# Reading the interface between a minibinder and a DUF4357 protein

The target is a DUF4357 domain-containing protein from the Terrabacteria group, and the sequence used here may be just one domain of it.

Target sequence: MIEAKCKRTDEGFVVLKNSMIEIIDSVAIPKSIKELRKEYINKNEIIDGRISKNYLFNSSSYAAAFVLGTNANGKTHWKTENGISLKDLEENEMK

Starting minibinder, 91 residues: HPNLSTTAEPGEDGTLDLRIYDENGNLLVLARMYNVDGDYNDILFEYEDENGITHIISAADADADADDPDDDEVVIAIKRFLRRYRRRLAQ

Backbone model:
């Protein structure tokens, strides 16, 4: 079960410590994300699908791919507690 | 704002080690560039800051956001390296 939380900051998107992520890679996963996840599992930074530290991404899509183990659209994946997507939040901020 | 000095050395299996130095010549950050020979949209940098936070920077998104006023000096150095790297690949 995936239970990942992401915090938007001025520096990017933080996937929070203790999030549960999918550890099974799909064929669509970006290669660099696949290699990072493999390295973090080998270094015990990801244990049983739970990350042990915060990871700050400049890309909401890479943050989503890291969590899901597949290619992902971060603008539609990340949502507020009320179900408002990152895409909608950004569009409202531009108005 | 002064430009930080950098050096680049090949790493393992399609990686590159980008060393970024502060104004005094001390190593500030070691950023590892992944998938250097692959699709540019799949290239990323990874480094750990002084607070122990791991930063993962997509090369393509860094190019799209080249003039972000919130960039710190490490991110600026990475973006400068990316412009040189892209120029070299285009030749």
């Amino acid at each position: 079960m995936i239970e990942a939380k992401c915090k938007r900051t001025d520096e990017g998107f933080v996937v929070l410590k203790n999030s549960m992520i999918e550890i099974i890679d799909s064929v669509a996963i970006p290669k660099s994300i696949k290699e990072l996840r493999k390295e973090y599992i080998n270094k015990n930074e990801i244990i049983d699908g739970r990350i042990s530290k915060n990871y700050l991404f400049n890309s909401s899509s890479y943050a989503a791919a890291f969590v899901l183990g597949t290619n992902a659209n971060g603008k539609t994946h990340w949502k507020t507690e009320n179900g408002i997507s990152l895409k909608d939040l950004e569009e409202n901020e531009m108005k | 704002h002064p430009n930080l000095s950098t050096t680049a050395e090949p790493g393992e299996d399609g990686t590159l080690d980008l060393r970024i130095y502060d104004e005094n010549g001390n190593l500030l950050v070691l950023a590892r560039m992944y998938n250097v020979d692959g699709d540019y949209n799949d290239i990323l940098f990874e480094y750990e800051d002084e607070n122990g936070i791991t930063h993962i920077i997509s090369a393509a998104d860094a190019d799209a956001d080249a003039d972000d006023p919130d960039d710190d000096e490490v991110v600026i150095a990475i973006k400068r390296f990316l412009r040189r790297y892209r120029r070299r690949l285009a030749q």

The site combines a helical face, including target Ser32, Leu36 and Tyr40, with a strand running from Tyr55 to Phe57. A loop bearing Asn58 and Ser59 leads from that strand to Tyr62 on another helix.

Each variant is compared with the reference, meaning the best design so far. Every structure and binding outcome here comes from prediction, with nothing measured.

## The binder's helix

Should Ala90Lys be a priority when choosing which binders to make? There is no particular reason, as predicted binding is about the same. Position 90 lies in the binder's helix, near the end of the chain, and neither alanine nor lysine keeps up any contact with the target. Binder Leu44 picks up packing against target Ile33, without evident benefit. The starting design remains the reference.

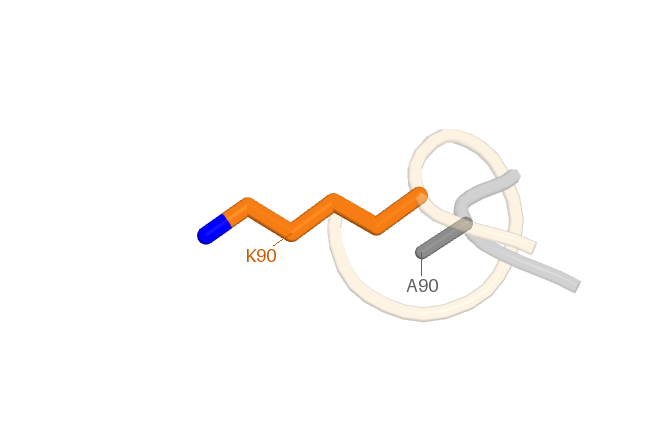
Ala90Lys is shown with the old side chain gray and the new one orange; target residues, blue in close-ups, are too distant to appear here. Each close-up shows one of several predicted models, with close polar atoms joined by dashes; only those that persist from model to model count as bonds in the text.

## The central strands and the loop beside them

Is the effect of Leu44Tyr on affinity positive, negative or null? Negative, by prediction. Leu44, on the binder's fourth strand, rests against target Ser32, Leu36 and Tyr62. With tyrosine there, the binder cannot be placed on the target with confidence. A likely reason is that a space suited to leucine does not accommodate a longer, rigid ring with a polar tip.

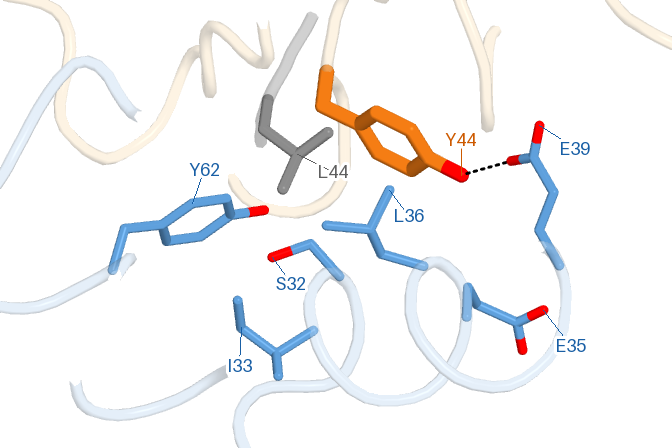
Leu44Tyr is shown among target Ser32, Ile33, Glu35, Leu36, Glu39 and Tyr62.

Is Ile56Thr good or bad for binding? Very bad, as modelled. Ile56 sits on the binder's fifth strand, where its backbone hydrogen-bonds to the backbones of target Leu56 and Asn58, pairing the proteins strand to strand. Its side chain nestles against target Leu36, Tyr55 and Phe57.

Threonine keeps the branched shape that suits a strand, but it is smaller and more polar, and no reliable bound arrangement emerges. This suggests that the backbone pairing needs support from well-fitted hydrophobic packing.

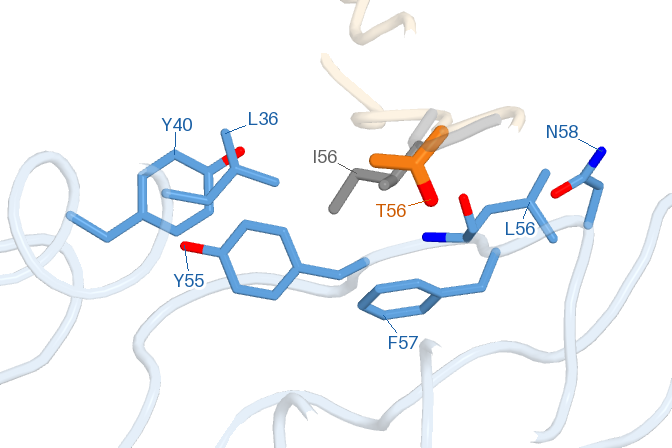
Ile56Thr is laid onto the reference's pose beside target Leu36, Tyr40 and Tyr55 through Asn58.

Does Ile56Glu weaken the interaction between binder and target? Yes, it is predicted to weaken it greatly, and the binding geometry becomes uncertain. In isoleucine's place, a carboxylate would face target Leu36, Tyr55 and Phe57. Stripping water from a charge is costly, and these neighbours offer no opposite charge in return, which probably explains the loss.

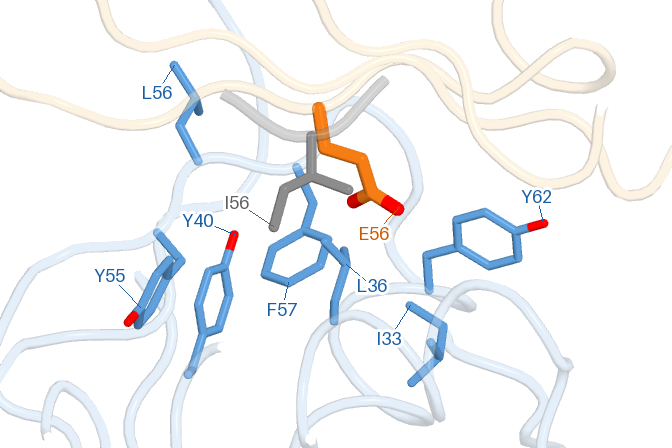
Ile56Glu is superimposed on the reference's pose, with target residues including Leu36, Tyr55, Phe57 and Tyr62.

Does Asp42Ile deserve priority among binders to make? No, it moves down the queue because expected binding falls. Asp42, in the binder loop before the fourth strand, lies against target Pro30 and has a backbone hydrogen bond with Ser32. The isoleucine variant has no dependable placement. Aspartate often suits the exposed backbone amides at the start of a helix, so a hydrophobic replacement may be a poor match for this spot on the target.

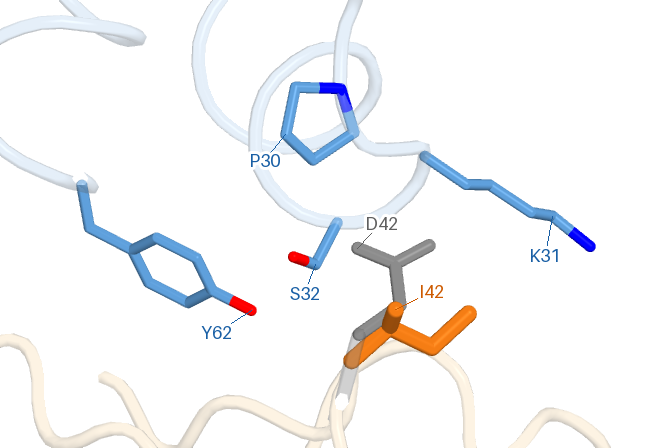
Asp42Ile is shown near target Pro30, Lys31, Ser32 and Tyr62.

Is the joint effect of Asp42Phe and Ile56Tyr positive, negative or null? The computed effect on affinity is strongly negative. No convincing complex forms, so the new contacts are unknown. Phenylalanine removes the polar side chain beside target Pro30 and Ser32, while tyrosine may crowd the space that isoleucine fills against target Leu36, Tyr55 and Phe57. The loss cannot be divided between the mutations, and the starting design is still the reference.

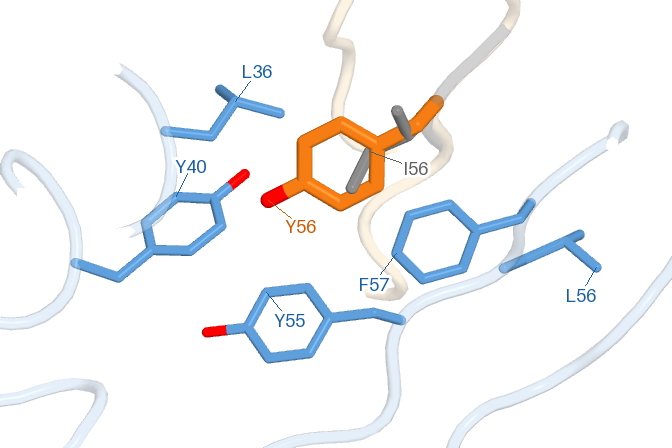
Ile56Tyr is laid onto the reference's pose among target Leu36, Tyr40, Tyr55, Leu56 and Phe57.

## The end of the paired strand

Good or bad for binding: Ala62Leu? Good, according to the prediction, and this variant becomes the reference. Binder position 62 is in the loop after the fifth strand, and both alanine and leucine only graze target Asn58. Elsewhere, binder Asp42 gains a hydrogen bond to target Tyr62. The benefit may be indirect, since leucine's own contacts do not explain it.

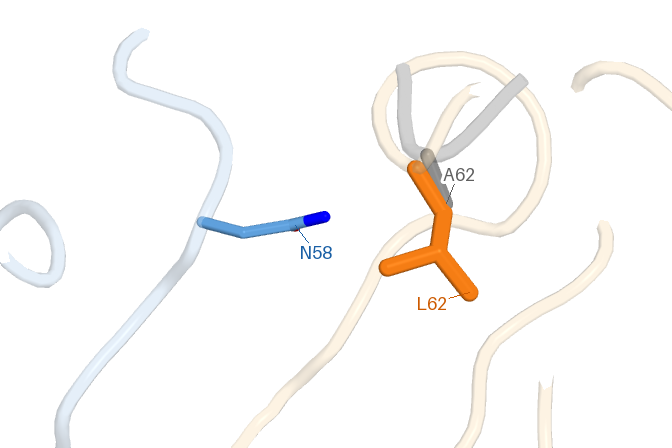
Ala62Leu is shown next to target Asn58.

Does Ser58Ala weaken the interaction? Yes, the modelled interaction is weaker, so the reference keeps serine. Binder Ser58, on the fifth strand, makes a backbone hydrogen bond to target Asn58 and leans against Tyr62. In this variant, alanine has neither contact and merely brushes target Ser61 and Asn73.

Binder Asp42 also loses its packing against target Pro30 and its hydrogen bonds to Ser32 and the Lys31 backbone. Such scattered changes suggest that the binder has shifted on the site.

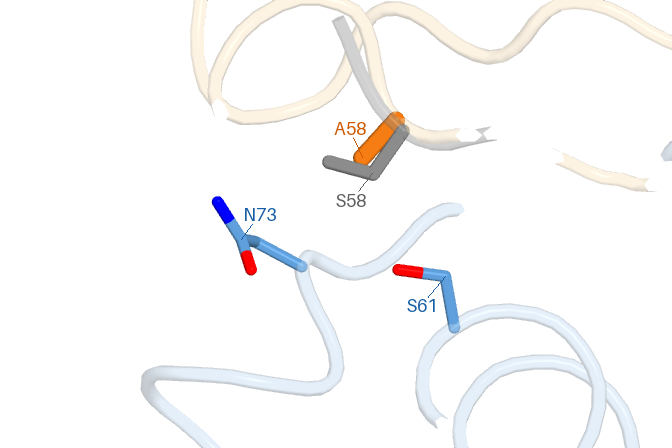
Ser58Ala is shown with target Ser61 and Asn73, the old binder being laid onto the new pose.

Should a binder with Ser58Asp be prioritized? No, its predicted binding drops sharply. Aspartate keeps the backbone hydrogen bond to target Asn58 and the packing against Tyr62, and adds contact with Ser59. However, binder Asp61 stops packing against that serine, and hydrogen bonds disappear between binder Tyr34 and target Glu39 and between binder Asn41 and target Tyr62. A charge so close to the target surface may be hard to accommodate without disturbing other contacts.

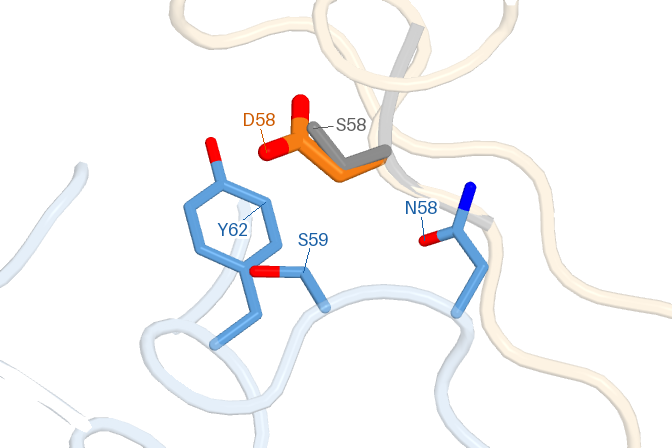
Ser58Asp is shown beside target Asn58, Ser59 and Tyr62.

## Around target Tyr40 and Lys53

Is the effect of Glu46Ile on affinity positive, negative or null? It is expected to be negative. Glu46, on the binder's fourth strand, lies along target Leu36 and Tyr40 and hydrogen-bonds to the tyrosine. Isoleucine retains only the Leu36 contact, and binder Tyr34 loses its packing against target Ser32. Glutamate seems to suit this position because it offers both a carbon stem for packing and a polar tip for Tyr40.

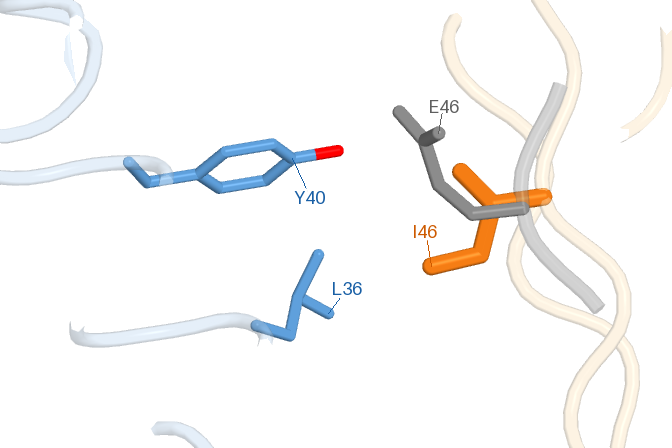
Glu46Ile is shown with target Leu36 and Tyr40.

Is combining Glu48Arg with Ile56Phe good or bad for binding? The prediction is very bad, with no trustworthy docked structure. Glu48, on the binder's fourth strand, forms a salt bridge with target Lys53, and arginine would put a like charge there instead. Phenylalanine keeps binder position 56 hydrophobic, but its ring may fit poorly against target Leu36, Tyr55 and Phe57. Either mutation or both could be responsible, and neither is kept.

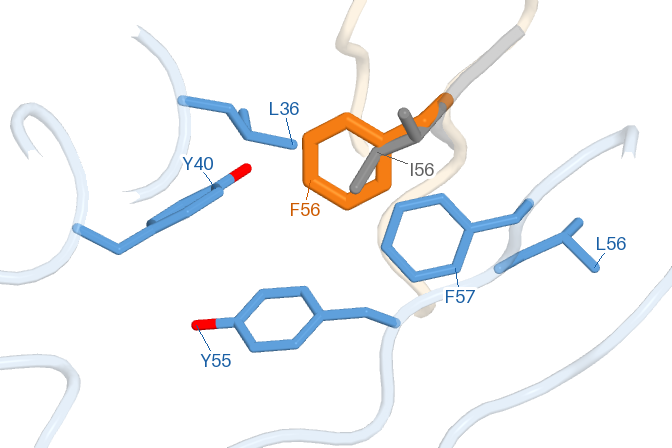
Ile56Phe is shown among target Leu36, Tyr40, Tyr55, Leu56 and Phe57.

## Along the target's Asn58 to Tyr62 segment

Do Leu62Ala and Glu73Ala together weaken the interaction? Yes, the computed interaction weakens, and the reference is unchanged. Binder residue 62 again only skims target Asn58 with either side chain, while residue 73, in the binder's helix, has no persistent target contact before or after. The contacts offer no explanation. Undoing the favorable Ala62Leu is a plausible cause, although a contribution from Glu73Ala cannot be excluded.

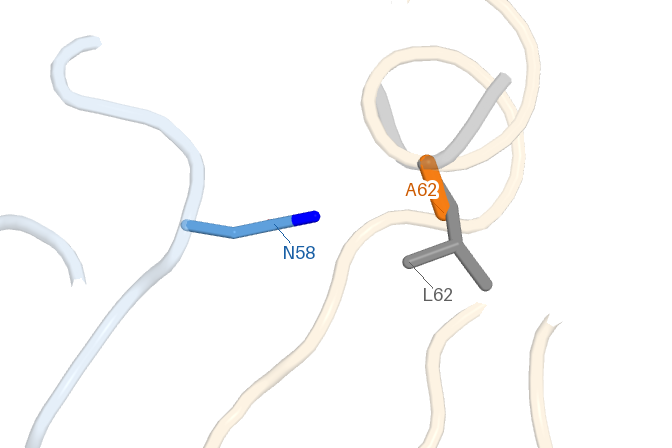
Leu62Ala is shown next to target Asn58.

Is Asp61Glu worth prioritizing? Yes, predicted binding rises, and Glu61 joins Leu62 in the new reference. In this binder loop, aspartate packs against target Ser59 and hydrogen-bonds to it, whereas the longer glutamate makes only glancing contact with Asn58 and Ser59.

Elsewhere, binder Asn35 gains packing against target Ser32 and binder Ile53 against target Leu56, while binder Tyr34 loses its hydrogen bond to target Glu39. Since the local contacts become lighter, the gain may come from how the whole binder settles.

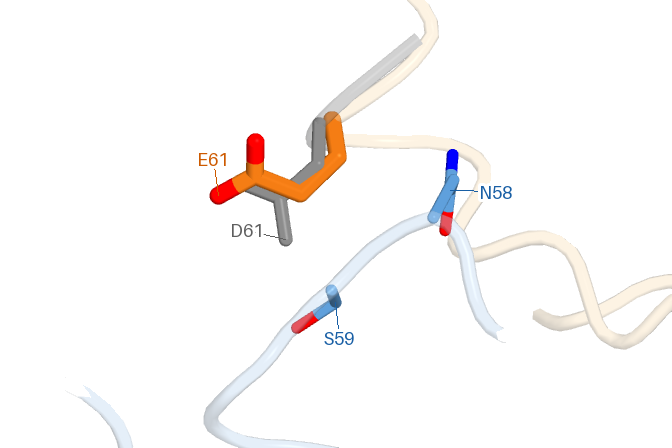
Asp61Glu is shown near target Asn58 and Ser59.

Is the effect of Asn41Asp with Ser58Ala positive, negative or null? Positive for modelled affinity, and both mutations enter the reference. Binder loop residue 41 keeps its backbone hydrogen bond to target Tyr62. Binder Ala58 gives up serine's packing against that tyrosine but this time holds the backbone hydrogen bond to target Asn58.

Binder Glu61 now rests against target Asn58, although binder Asp42 loses a backbone hydrogen bond with target Ser32, and binder Arg32 approaches the like-charged target Lys43. These mixed changes do not clearly explain the gain. Ser58Ala alone is unfavorable in an earlier reference, but both Asp41 and Glu61 are new since then, so Asn41Asp cannot simply take the credit.

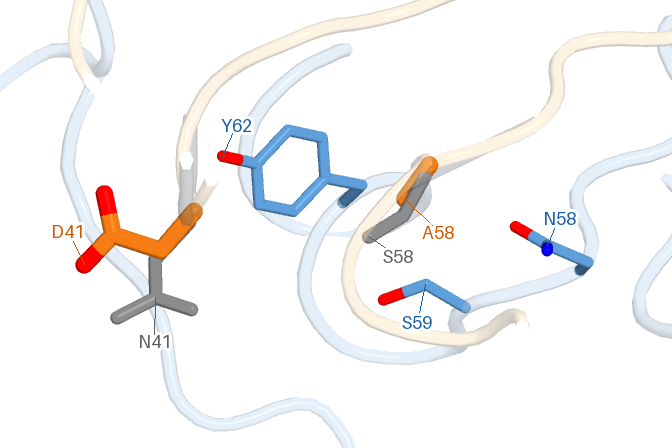
Ser58Ala and Asn41Asp are shown with target Asn58, Ser59 and Tyr62.

Good or bad for binding: Ala58Asp? Very bad, by prediction, so alanine stays. The reference has a backbone hydrogen bond from this position to target Asn58, but with aspartate the binder's placement is unresolved. Aspartate fares much worse whether it replaces serine or alanine, supporting the inference that this end of the strand tolerates extra bulk or negative charge poorly.

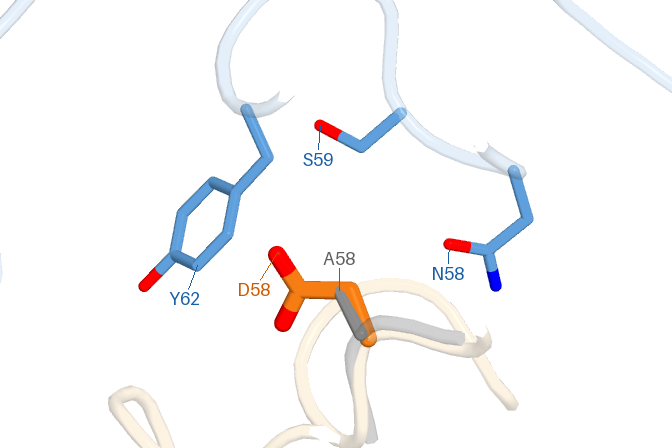
Ala58Asp is laid onto the reference's pose beside target Asn58, Ser59 and Tyr62.

## The target's helical face

Does Glu46Phe weaken the interaction? Yes, the expected weakening is large, and the mutation is dropped. The ring touches target Leu36 but loses glutamate's packing and hydrogen bond with Tyr40. Binder Tyr34 also comes away from target Leu36.

Binder Asn35 and Val36 gain contacts with target Lys31, binder Asp42 packs against target Ser32, and some like charges move apart, but these changes evidently do not compensate. As with isoleucine, a hydrophobic side chain appears unable to replace glutamate's interaction with target Tyr40.

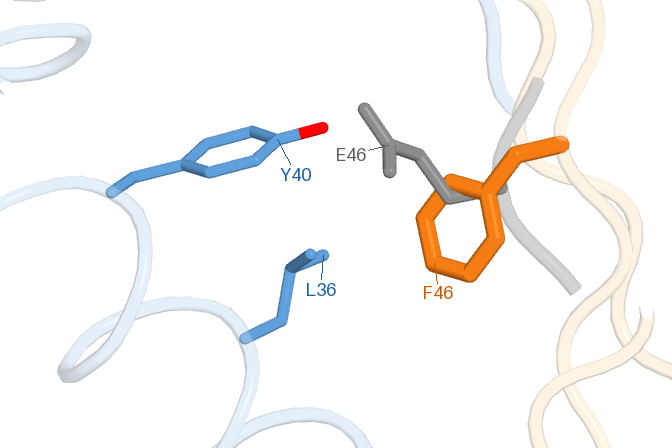
Glu46Phe is shown with target Leu36 and Tyr40.

## The whole interface

The best design overall carries Asn41Asp, Ser58Ala, Asp61Glu and Ala62Leu. It is predicted to bind far better than the start, and its interface is modelled with confidence.

Final sequence: HPNLSTTAEPGEDGTLDLRIYDENGNLLVLARMYNVDGDYDDILFEYEDENGITHIIAAAELDADADDPDDDEVVIAIKRFLRRYRRRLAQ

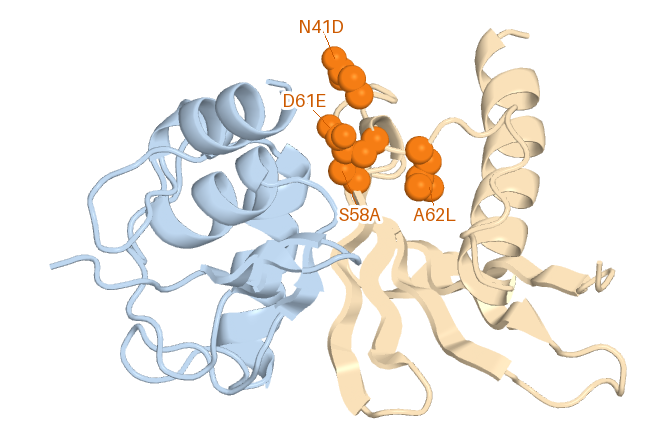
The final complex is shown with the target pale blue, the binder pale orange and the side chains that differ from the start as orange spheres.

The predictions favor a binder strand that pairs with the target's, through the backbones of binder Thr54 and Ile56. Branched hydrophobic side chains fill the centre, with binder Ile56 against target Leu36, Tyr55 and Phe57, and binder Leu44 against target Ser32, Ile33 and Tyr62. Acidic binder residues flank them: Asp42 meets the helix start at target Lys31 and Ser32, and Glu46 hydrogen-bonds to target Tyr40. Binder Glu48 pairs with target Lys53, though its contribution is not tested alone.

In the binder loop after the paired strand, the predictions favor Glu61 and Leu62, for reasons the contacts leave unclear. Binder position 58 does best small and uncharged, with alanine coming out ahead only alongside Asp41 and Glu61.

The binder changes to avoid, on these predictions, are threonine or glutamate at 56, tyrosine at 44, aspartate at 58, and hydrophobic replacements for Asp42 or Glu46. Aromatic rings at 56 and arginine at 48 also look unfavorable, although that evidence comes only from paired mutations.